# Designing a minibinder against an Ignavibacteria endonuclease domain-containing protein

The target is an endonuclease domain-containing protein from an Ignavibacteria bacterium.

Target sequence: MRNPYEQIDMIKIARQMRKKMTPAERKLWERLRGRRLGGFKFLRQHVVRDSIADFYCHELRLIIEVDGEAHQSPIQQERDDERDFQLAAHGYCTVRVSNADVLTDLDAVCERLLDLIYAEIDHLL

Starting binder: QEEGITVGQVREAMRLYRSLVEELGLSEEEASEIVEEFLREETGLSEEEVKQVVRYVVRYLRRRRQ

This is the structural model for those sequences.
């Protein structure tokens, strides 16, 4: 018999997965889903520790965040940096891509992501 | 369930490609075909997915040499 708290967690996760994506998130997801980016499996709206990642690849421990256009305050940027640092301490790598880049040059975004992934795999020092 | 490519499989593809081109002197086309066969045997990826992976691996390795 399922634990009531487990049922609530599953509903919360399902609700997050059905949440409407921004146009940029939708465009990027079409390039990530179905192993389309380098053969790696990405998940959408995945819970990682205290956060929900826009996109996540478990094989790479890679979080991809699509950030709103460049209007982040210095305080918001410090919060993002602290979160990224805490996640890095637990083995996660966060890559942030801008809305504008996704909407205007999606191919370049995907190339940059693959370059970062392959550099890590190649063990570049 | 469709599993994705692993880090180890990509790393081995890179090492194989480098060896074929740099040590054995094969053309990039010949080396790519061999690495595609390796990935088809070692992964559950489709033929189209394998070709895409090899294309990106080759481009990455080529840019490092330039």
């Amino acid at each position: 018999m399922r634990n009531p708290y487990e049922q609530i967690d599953m509903i919360k996760i399902a609700r997050q997965m059905r949440k409407k994506m921004t146009p940029a998130e939708r465009k990027l997801w079409e390039r990530l889903r179905g192993r389309r980016l380098g053969g790696f499996k990405f998940l959408r709206q995945h819970v990682v520790r205290d956060s929900i990642a826009d996109f996540y690849c478990h094989e790479l421990r890679l979080i991809i965040e699509v950030d709103g256009e460049a209007h982040q305050s210095p305080i918001q940027q410090e919060r993002d940096d602290e979160r990224d640092f805490q996640l890095a301490a637990h083995g996660y790598c966060t890559v942030r891509v801008s809305n504008a880049d996704v909407l205007t040059d999606l191919d370049a975004v995907c190339e940059r992501l693959l370059d970062l992934i392959y550099a890590e795999i190649d063990h570049l020092l | 369930q469709e599993e994705g490519i692993t880090v180890g499989q990509v790393r081995e593809a890179m090492r194989l490609y480098r060896s074929l081109v740099e040590e054995l002197g094969l053309s990039e086309e010949e080396a790519s075909e061999i690495v595609e066969e390796f990935l088809r045997e070692e992964t559950g990826l489709s033929e189209e997915e394998v070709k895409q992976v090899v294309r990106y691996v080759v481009r990455y390795l080529r840019r490092r040499r330039q």

All structures and binding effects described here are computed predictions, and none has been measured.

## G44E + R64I

This design comes out far behind the starting binder in the prediction. Originally, G44 sits in a loop grazing target R35, while R64 on helix 3 forms a salt bridge with target D122. Isoleucine cannot make that bridge, and glutamate restricts a backbone that glycine leaves flexible. Either could matter, but the variant has no reliable pose to inspect.

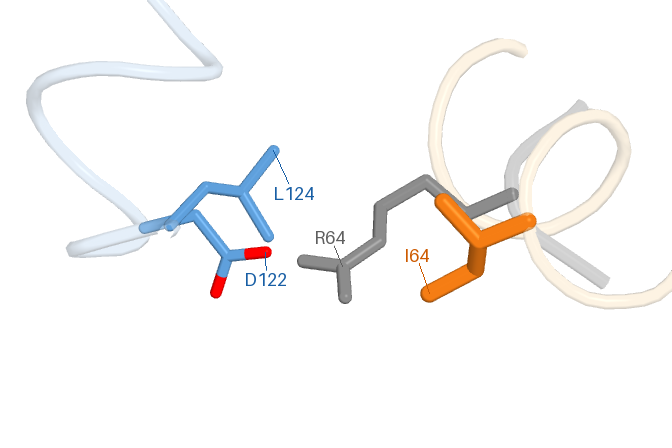
R64I overlaid on the earlier pose near target D122 and L124, with the old side chain gray, the new one orange and target residues blue. Dashes in these pictures mark polar contacts in a single prediction; a bond that most other predictions lack is treated as absent in the text.

## R18H + V53H

The pair is predicted to be severely damaging. R18 on helix 1 also pairs with target D122, and V53 on helix 3 lies lightly against target G38, G39 and Y118. Histidine is usually uncharged, a poor substitute for arginine, and is bulkier than valine. No dependable pose emerges, so lost charge and crowding both remain possibilities.

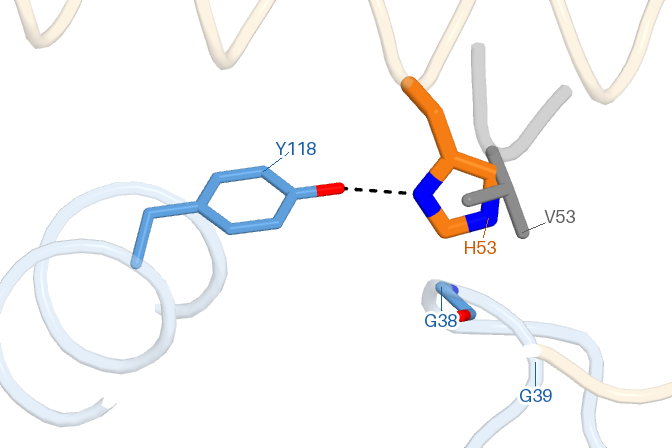
V53H with target G38, G39 and Y118.

## Y56Q

Y56Q comes out far ahead in the prediction and becomes the incumbent, on which the next designs are built. The tyrosine on helix 3 rests against target L114 and Y118. Glutamine keeps those contacts and adds hydrogen bonds to the backbone of target R36 and G38. Its flexible, amide-tipped side chain probably succeeds by satisfying polar groups in the target loop while still lying against the neighboring helix.

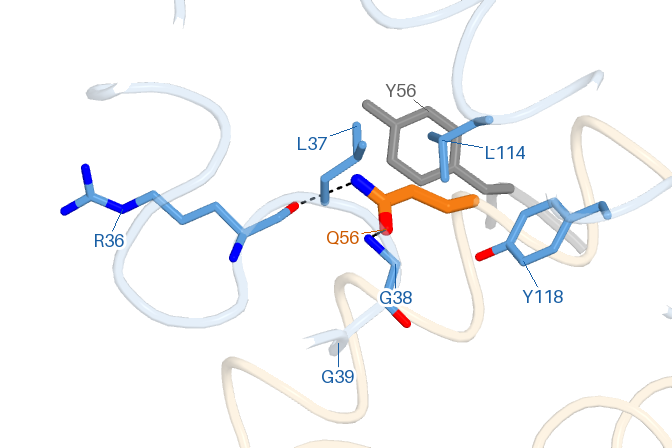
Y56Q with target R36, L37, G38, G39, L114 and Y118.

## T6V + V10A

These replacements fall far behind the incumbent in the prediction. Loop position 6 touches target E59 with either side chain. On helix 1, however, V10 nestles among target F40, Y118 and I121, whereas alanine only brushes F40 and I121. An underfilled hydrophobic patch is a plausible cause, though T6V is not separately tested and other contacts shift too.

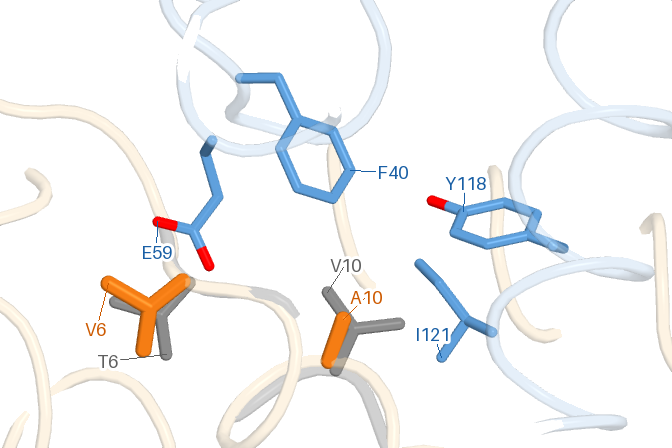
V10A and T6V with target F40, E59, Y118 and I121.

## V7A + E49R

The prediction puts this design far behind. In the incumbent, V7 on helix 1 packs against target E59 and I121 and hydrogen-bonds to E59 through its backbone. E49 on helix 3 forms a salt bridge with target R35. Alanine offers less packing surface, and arginine would put like charges together, but without a trustworthy pose neither can be singled out.

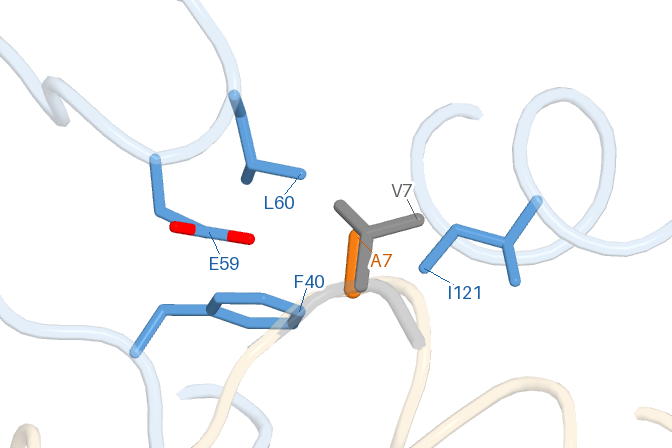
V7A overlaid on the earlier pose, with target F40, E59, L60 and I121.

## R63A

R63A is predicted to be tolerated, with no real change, so the incumbent stays. R63 on helix 3 forms salt bridges with target E111 and D115, and alanine makes no lasting contact. These bridges may contribute little, as often happens when water competes for charged groups. A new contact between binder R15 and target L125 might also compensate.

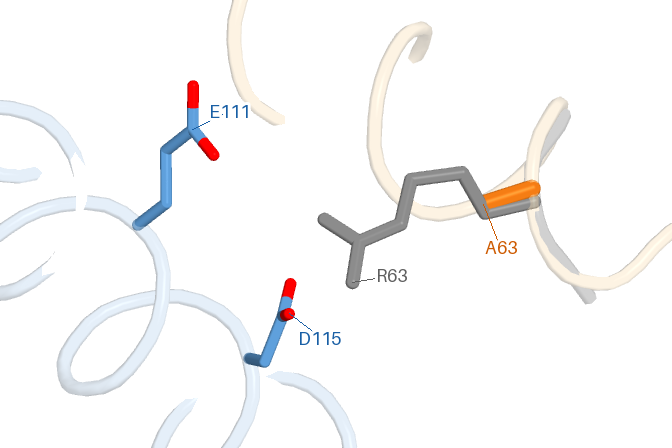
R63A with target E111 and D115.

## E3M + R11E

This combination is predicted to be highly damaging. E3, in the N-terminal loop, makes a backbone hydrogen bond to target R35, and R11 on helix 1 only skims target I121. The variant cannot be placed with confidence. Glutamate at 11 may be unwelcome near an acidic target helix, although E3M could also contribute.

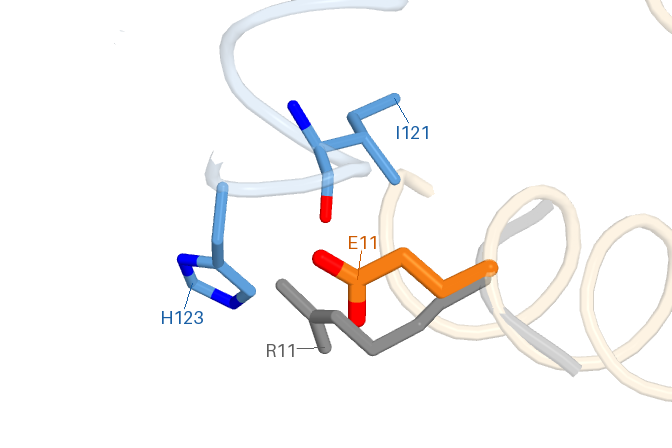
R11E overlaid on the earlier pose, with target I121 and H123.

## E49F + R64H

The design comes out behind in the prediction. Phenylalanine at 49 gives up the salt bridge to target R35 and merely grazes target G34, while binder L45 also stops packing against R35. Position 64 has no steady target contact in either the incumbent or the variant, so the visible losses center on R35.

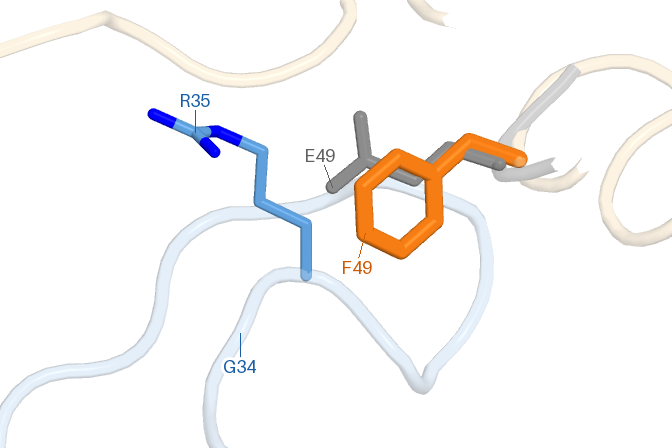
E49F with target G34 and R35.

## E3I + V7A

Together these are predicted to be strongly damaging. I3 loses the backbone hydrogen bond to target R35. A7 retains its backbone bond to target E59 and its contact with I121, but no longer packs against E59. Binder Q56 also loses its bond to target R36. Both designs containing V7A fare badly, which casts suspicion on it without isolating it.

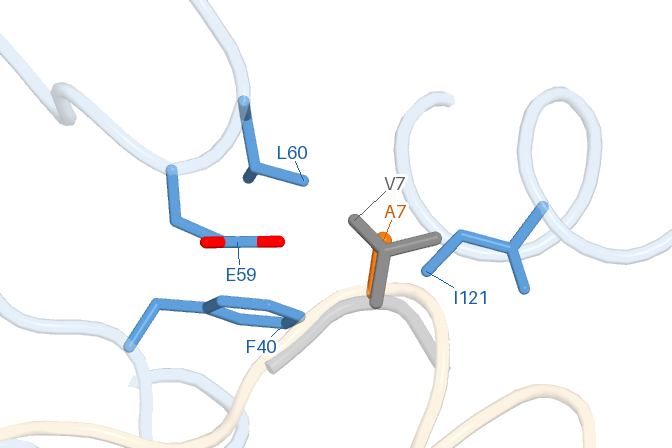
V7A with target F40, E59, L60 and I121.

## R64I

On its own, R64I comes out far behind in the prediction, with no credible pose. R64 has no persistent target contact in the incumbent, so the contacts do not explain this. A branched hydrophobic residue may suit the helix end poorly, or arginine may help through general attraction to nearby acidic residues.

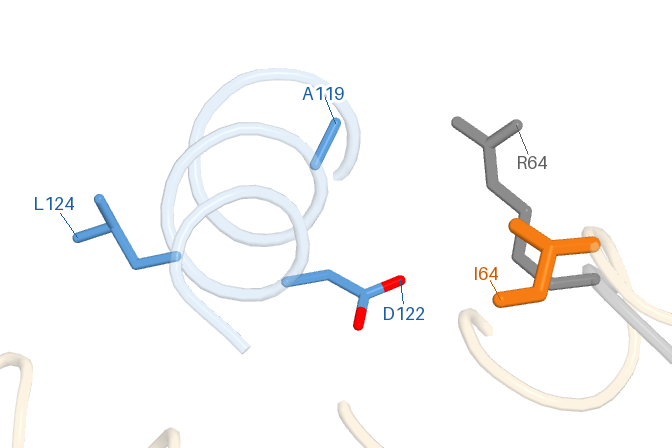
R64I with target A119, D122 and L124.

## E3H + L45M

The prediction finds this pair tolerated, about level with the incumbent, and it is not adopted. H3 gives up the backbone hydrogen bond to target R35. In the loop before helix 3, M45 only brushes target R35 and G39, where leucine packs against R35. Neither original contact appears essential.

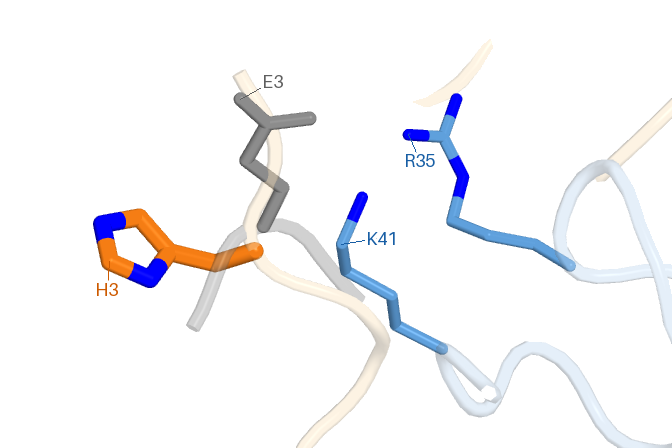
E3H with target R35 and K41.

## Y60E

Y60E is predicted to be severely damaging. Y60 on helix 3 lies across target Y118, A119 and D122 and hydrogen-bonds to D122. Glutamate removes the aromatic surface and would bring a negative charge toward that aspartate. No reliable pose results, consistent with the loss of an anchor.

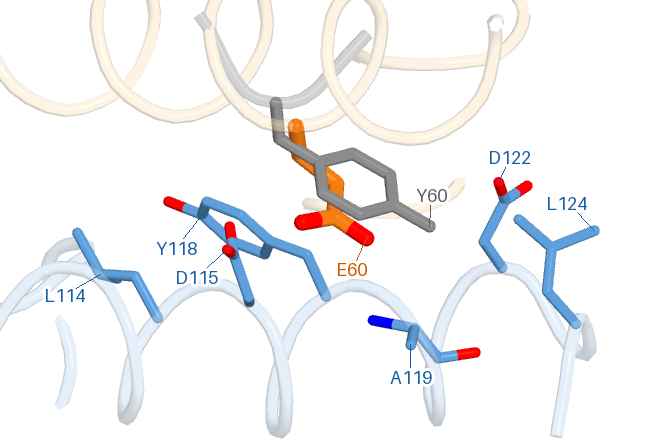
Y60E overlaid on the earlier pose, with target L114, D115, Y118, A119, D122 and L124.

## E49D

This replacement comes out behind in the prediction. Aspartate keeps the charge but loses the salt bridge to target R35, making only a glancing contact with G34. The backbone bond to R35 also passes from binder E3 to E2. Aspartate is one methylene shorter than glutamate, which suggests that reach matters as well as charge.

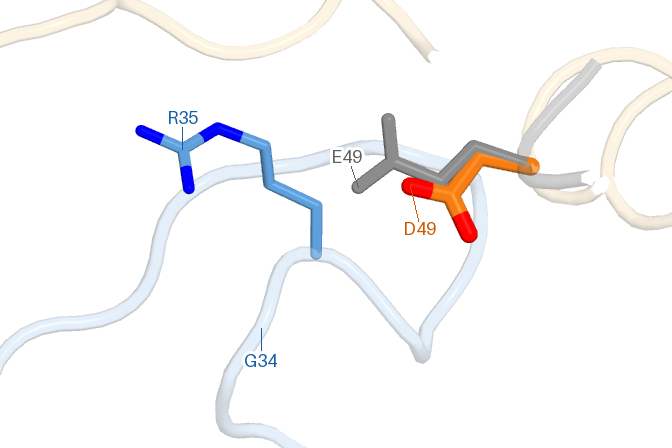
E49D with target G34 and R35.

## E3Q + E49D

The pair is predicted to be damaging. D49 again misses target R35, and Q3 trades the backbone hydrogen bond for light contact with target R35 and K41. E49D alone causes a similar setback, so there is little sign that E3Q either helps or harms.

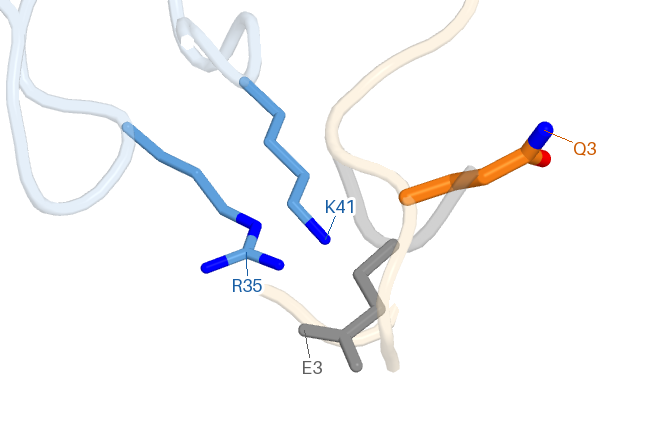
E3Q with target R35 and K41.

## R11L

R11L comes out behind the incumbent in the prediction. Where arginine hardly touches target I121, leucine packs against both I121 and L125, and binder R15 gains a contact with L125. The added packing does not explain the setback. Positive charge may matter here, which would also fit the design containing R11E.

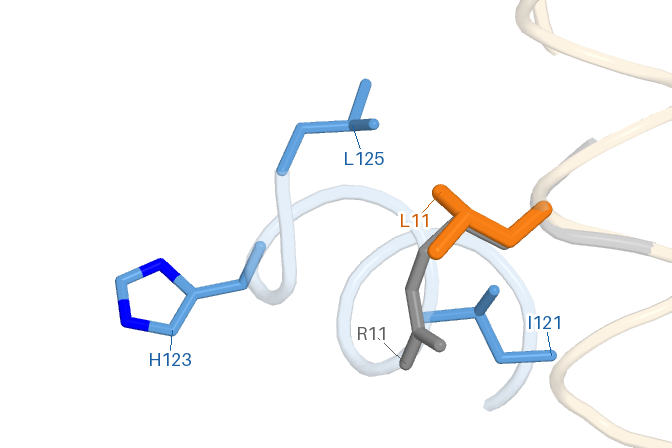
R11L with target I121, H123 and L125.

## E3A + Q56H

This design is predicted to be highly damaging. A3 preserves the backbone bond to target R35. H56 still packs against target L114 and Y118 but loses the hydrogen bonds to R36 and G38, and binder Q52 loses its own bond to R36. Histidine thus resembles the original tyrosine, a ring that packs without bonding to the loop. That makes Q56H the likelier cause, though it is not tested alone.

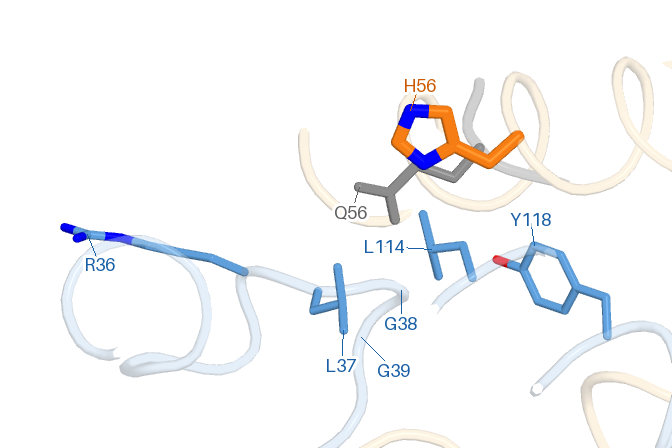
Q56H with target R36, L37, G38, G39, L114 and Y118.

## I5M

I5M is predicted to be tolerated but brings no gain, so isoleucine stays. Both residues at this loop position pack against target G39 and F40 and make a backbone-to-backbone hydrogen bond with G39. Binder V53 loses a contact with target G38, at no evident cost. The site seems to accept different hydrophobic shapes.

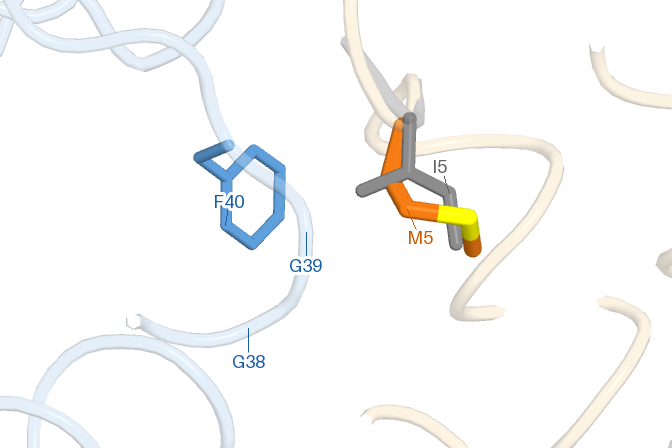
I5M with target G38, G39 and F40.

## R40M + R63K

This pair comes out ahead in the prediction and becomes the incumbent. Binder position 40, on helix 2, makes no steady target contact before or after. K63 keeps the salt bridges to target E111 and D115 but drops arginine's packing against E111. The contacts do not account for the gain, and neither replacement can take the credit alone.

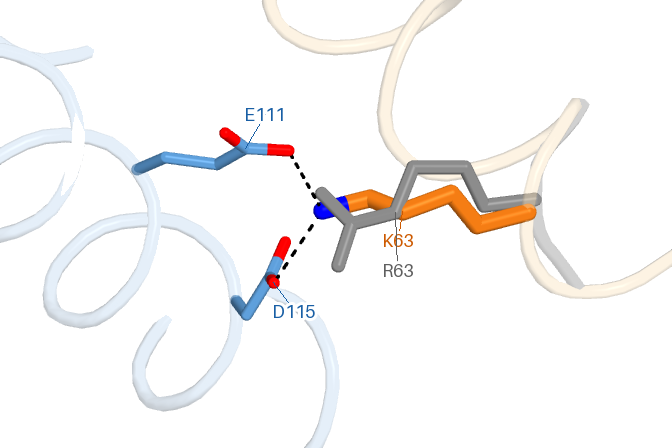
R63K with target E111 and D115.

## G4Y

The prediction places G4Y far behind the new incumbent. Glycine in the N-terminal loop lightly touches target R35, G39 and K41, while tyrosine packs against R35 and K41. The extra contact does not explain the loss. The loop may need a backbone conformation that glycine adopts more easily.

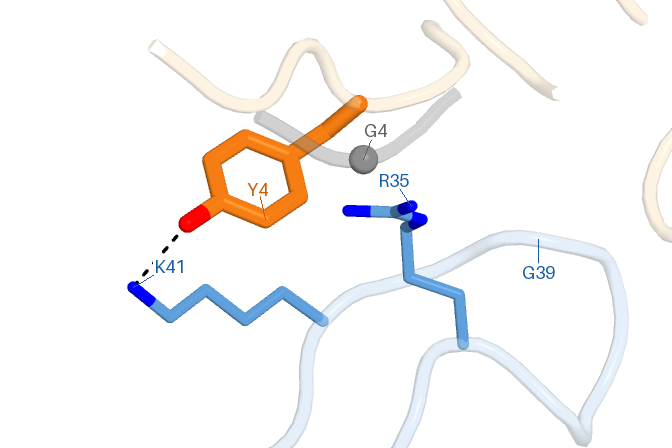
G4Y with target R35, G39 and K41.

## The final design: R40M + Y56Q + R63K

The best design carries these replacements forward and comes out far ahead of the starting binder in the prediction, with a confidently modelled interface.

Final binder: QEEGITVGQVREAMRLYRSLVEELGLSEEEASEIVEEFLMEETGLSEEEVKQVVRQVVRYLRKRRQ

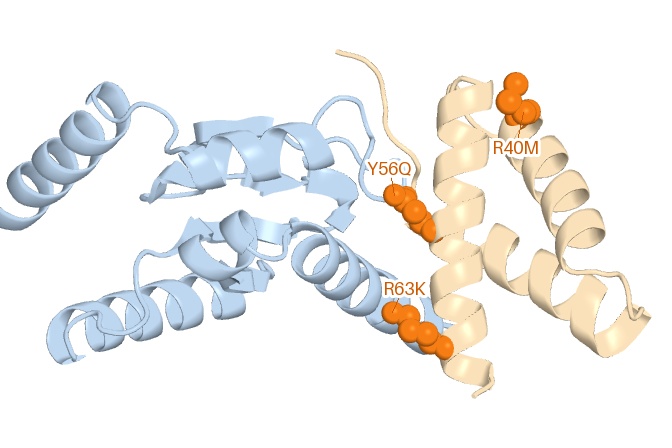
The final complex, with the target pale blue, the binder pale orange and side chains that differ from the start as orange spheres.

## What this target wants from a binder

The predictions favor hydrophobic cover for target F40, Y118 and I121, supplied by binder I5, V7, V10, M14 and V57. Y60 adds an aromatic ring and a hydrogen bond to target D122. Methionine also serves at position 5, whereas alanine at 7 or 10 appears only in poorly performing pairs.

At the target's R35–G39 loop, they favor well-placed polar groups. The clearest example is binder Q56, whose amide reaches the backbone of R36 and G38, with Q52 also bonding to R36. Position 49 prefers glutamate, apparently for its ability to reach target R35.

Along the acidic target helix, the favored design pairs binder R18 with D122 and K63 with E111 and D115, although the bridges from position 63 look dispensable. Binder position 3 also seems to have some latitude.

The predictions argue against a ring at binder position 56, glutamate at 60, aspartate at 49 and tyrosine in place of G4. They also favor keeping R11 and R64 despite their sparse contacts. As R11L and G4Y show, touching more of the target does not by itself improve predicted binding.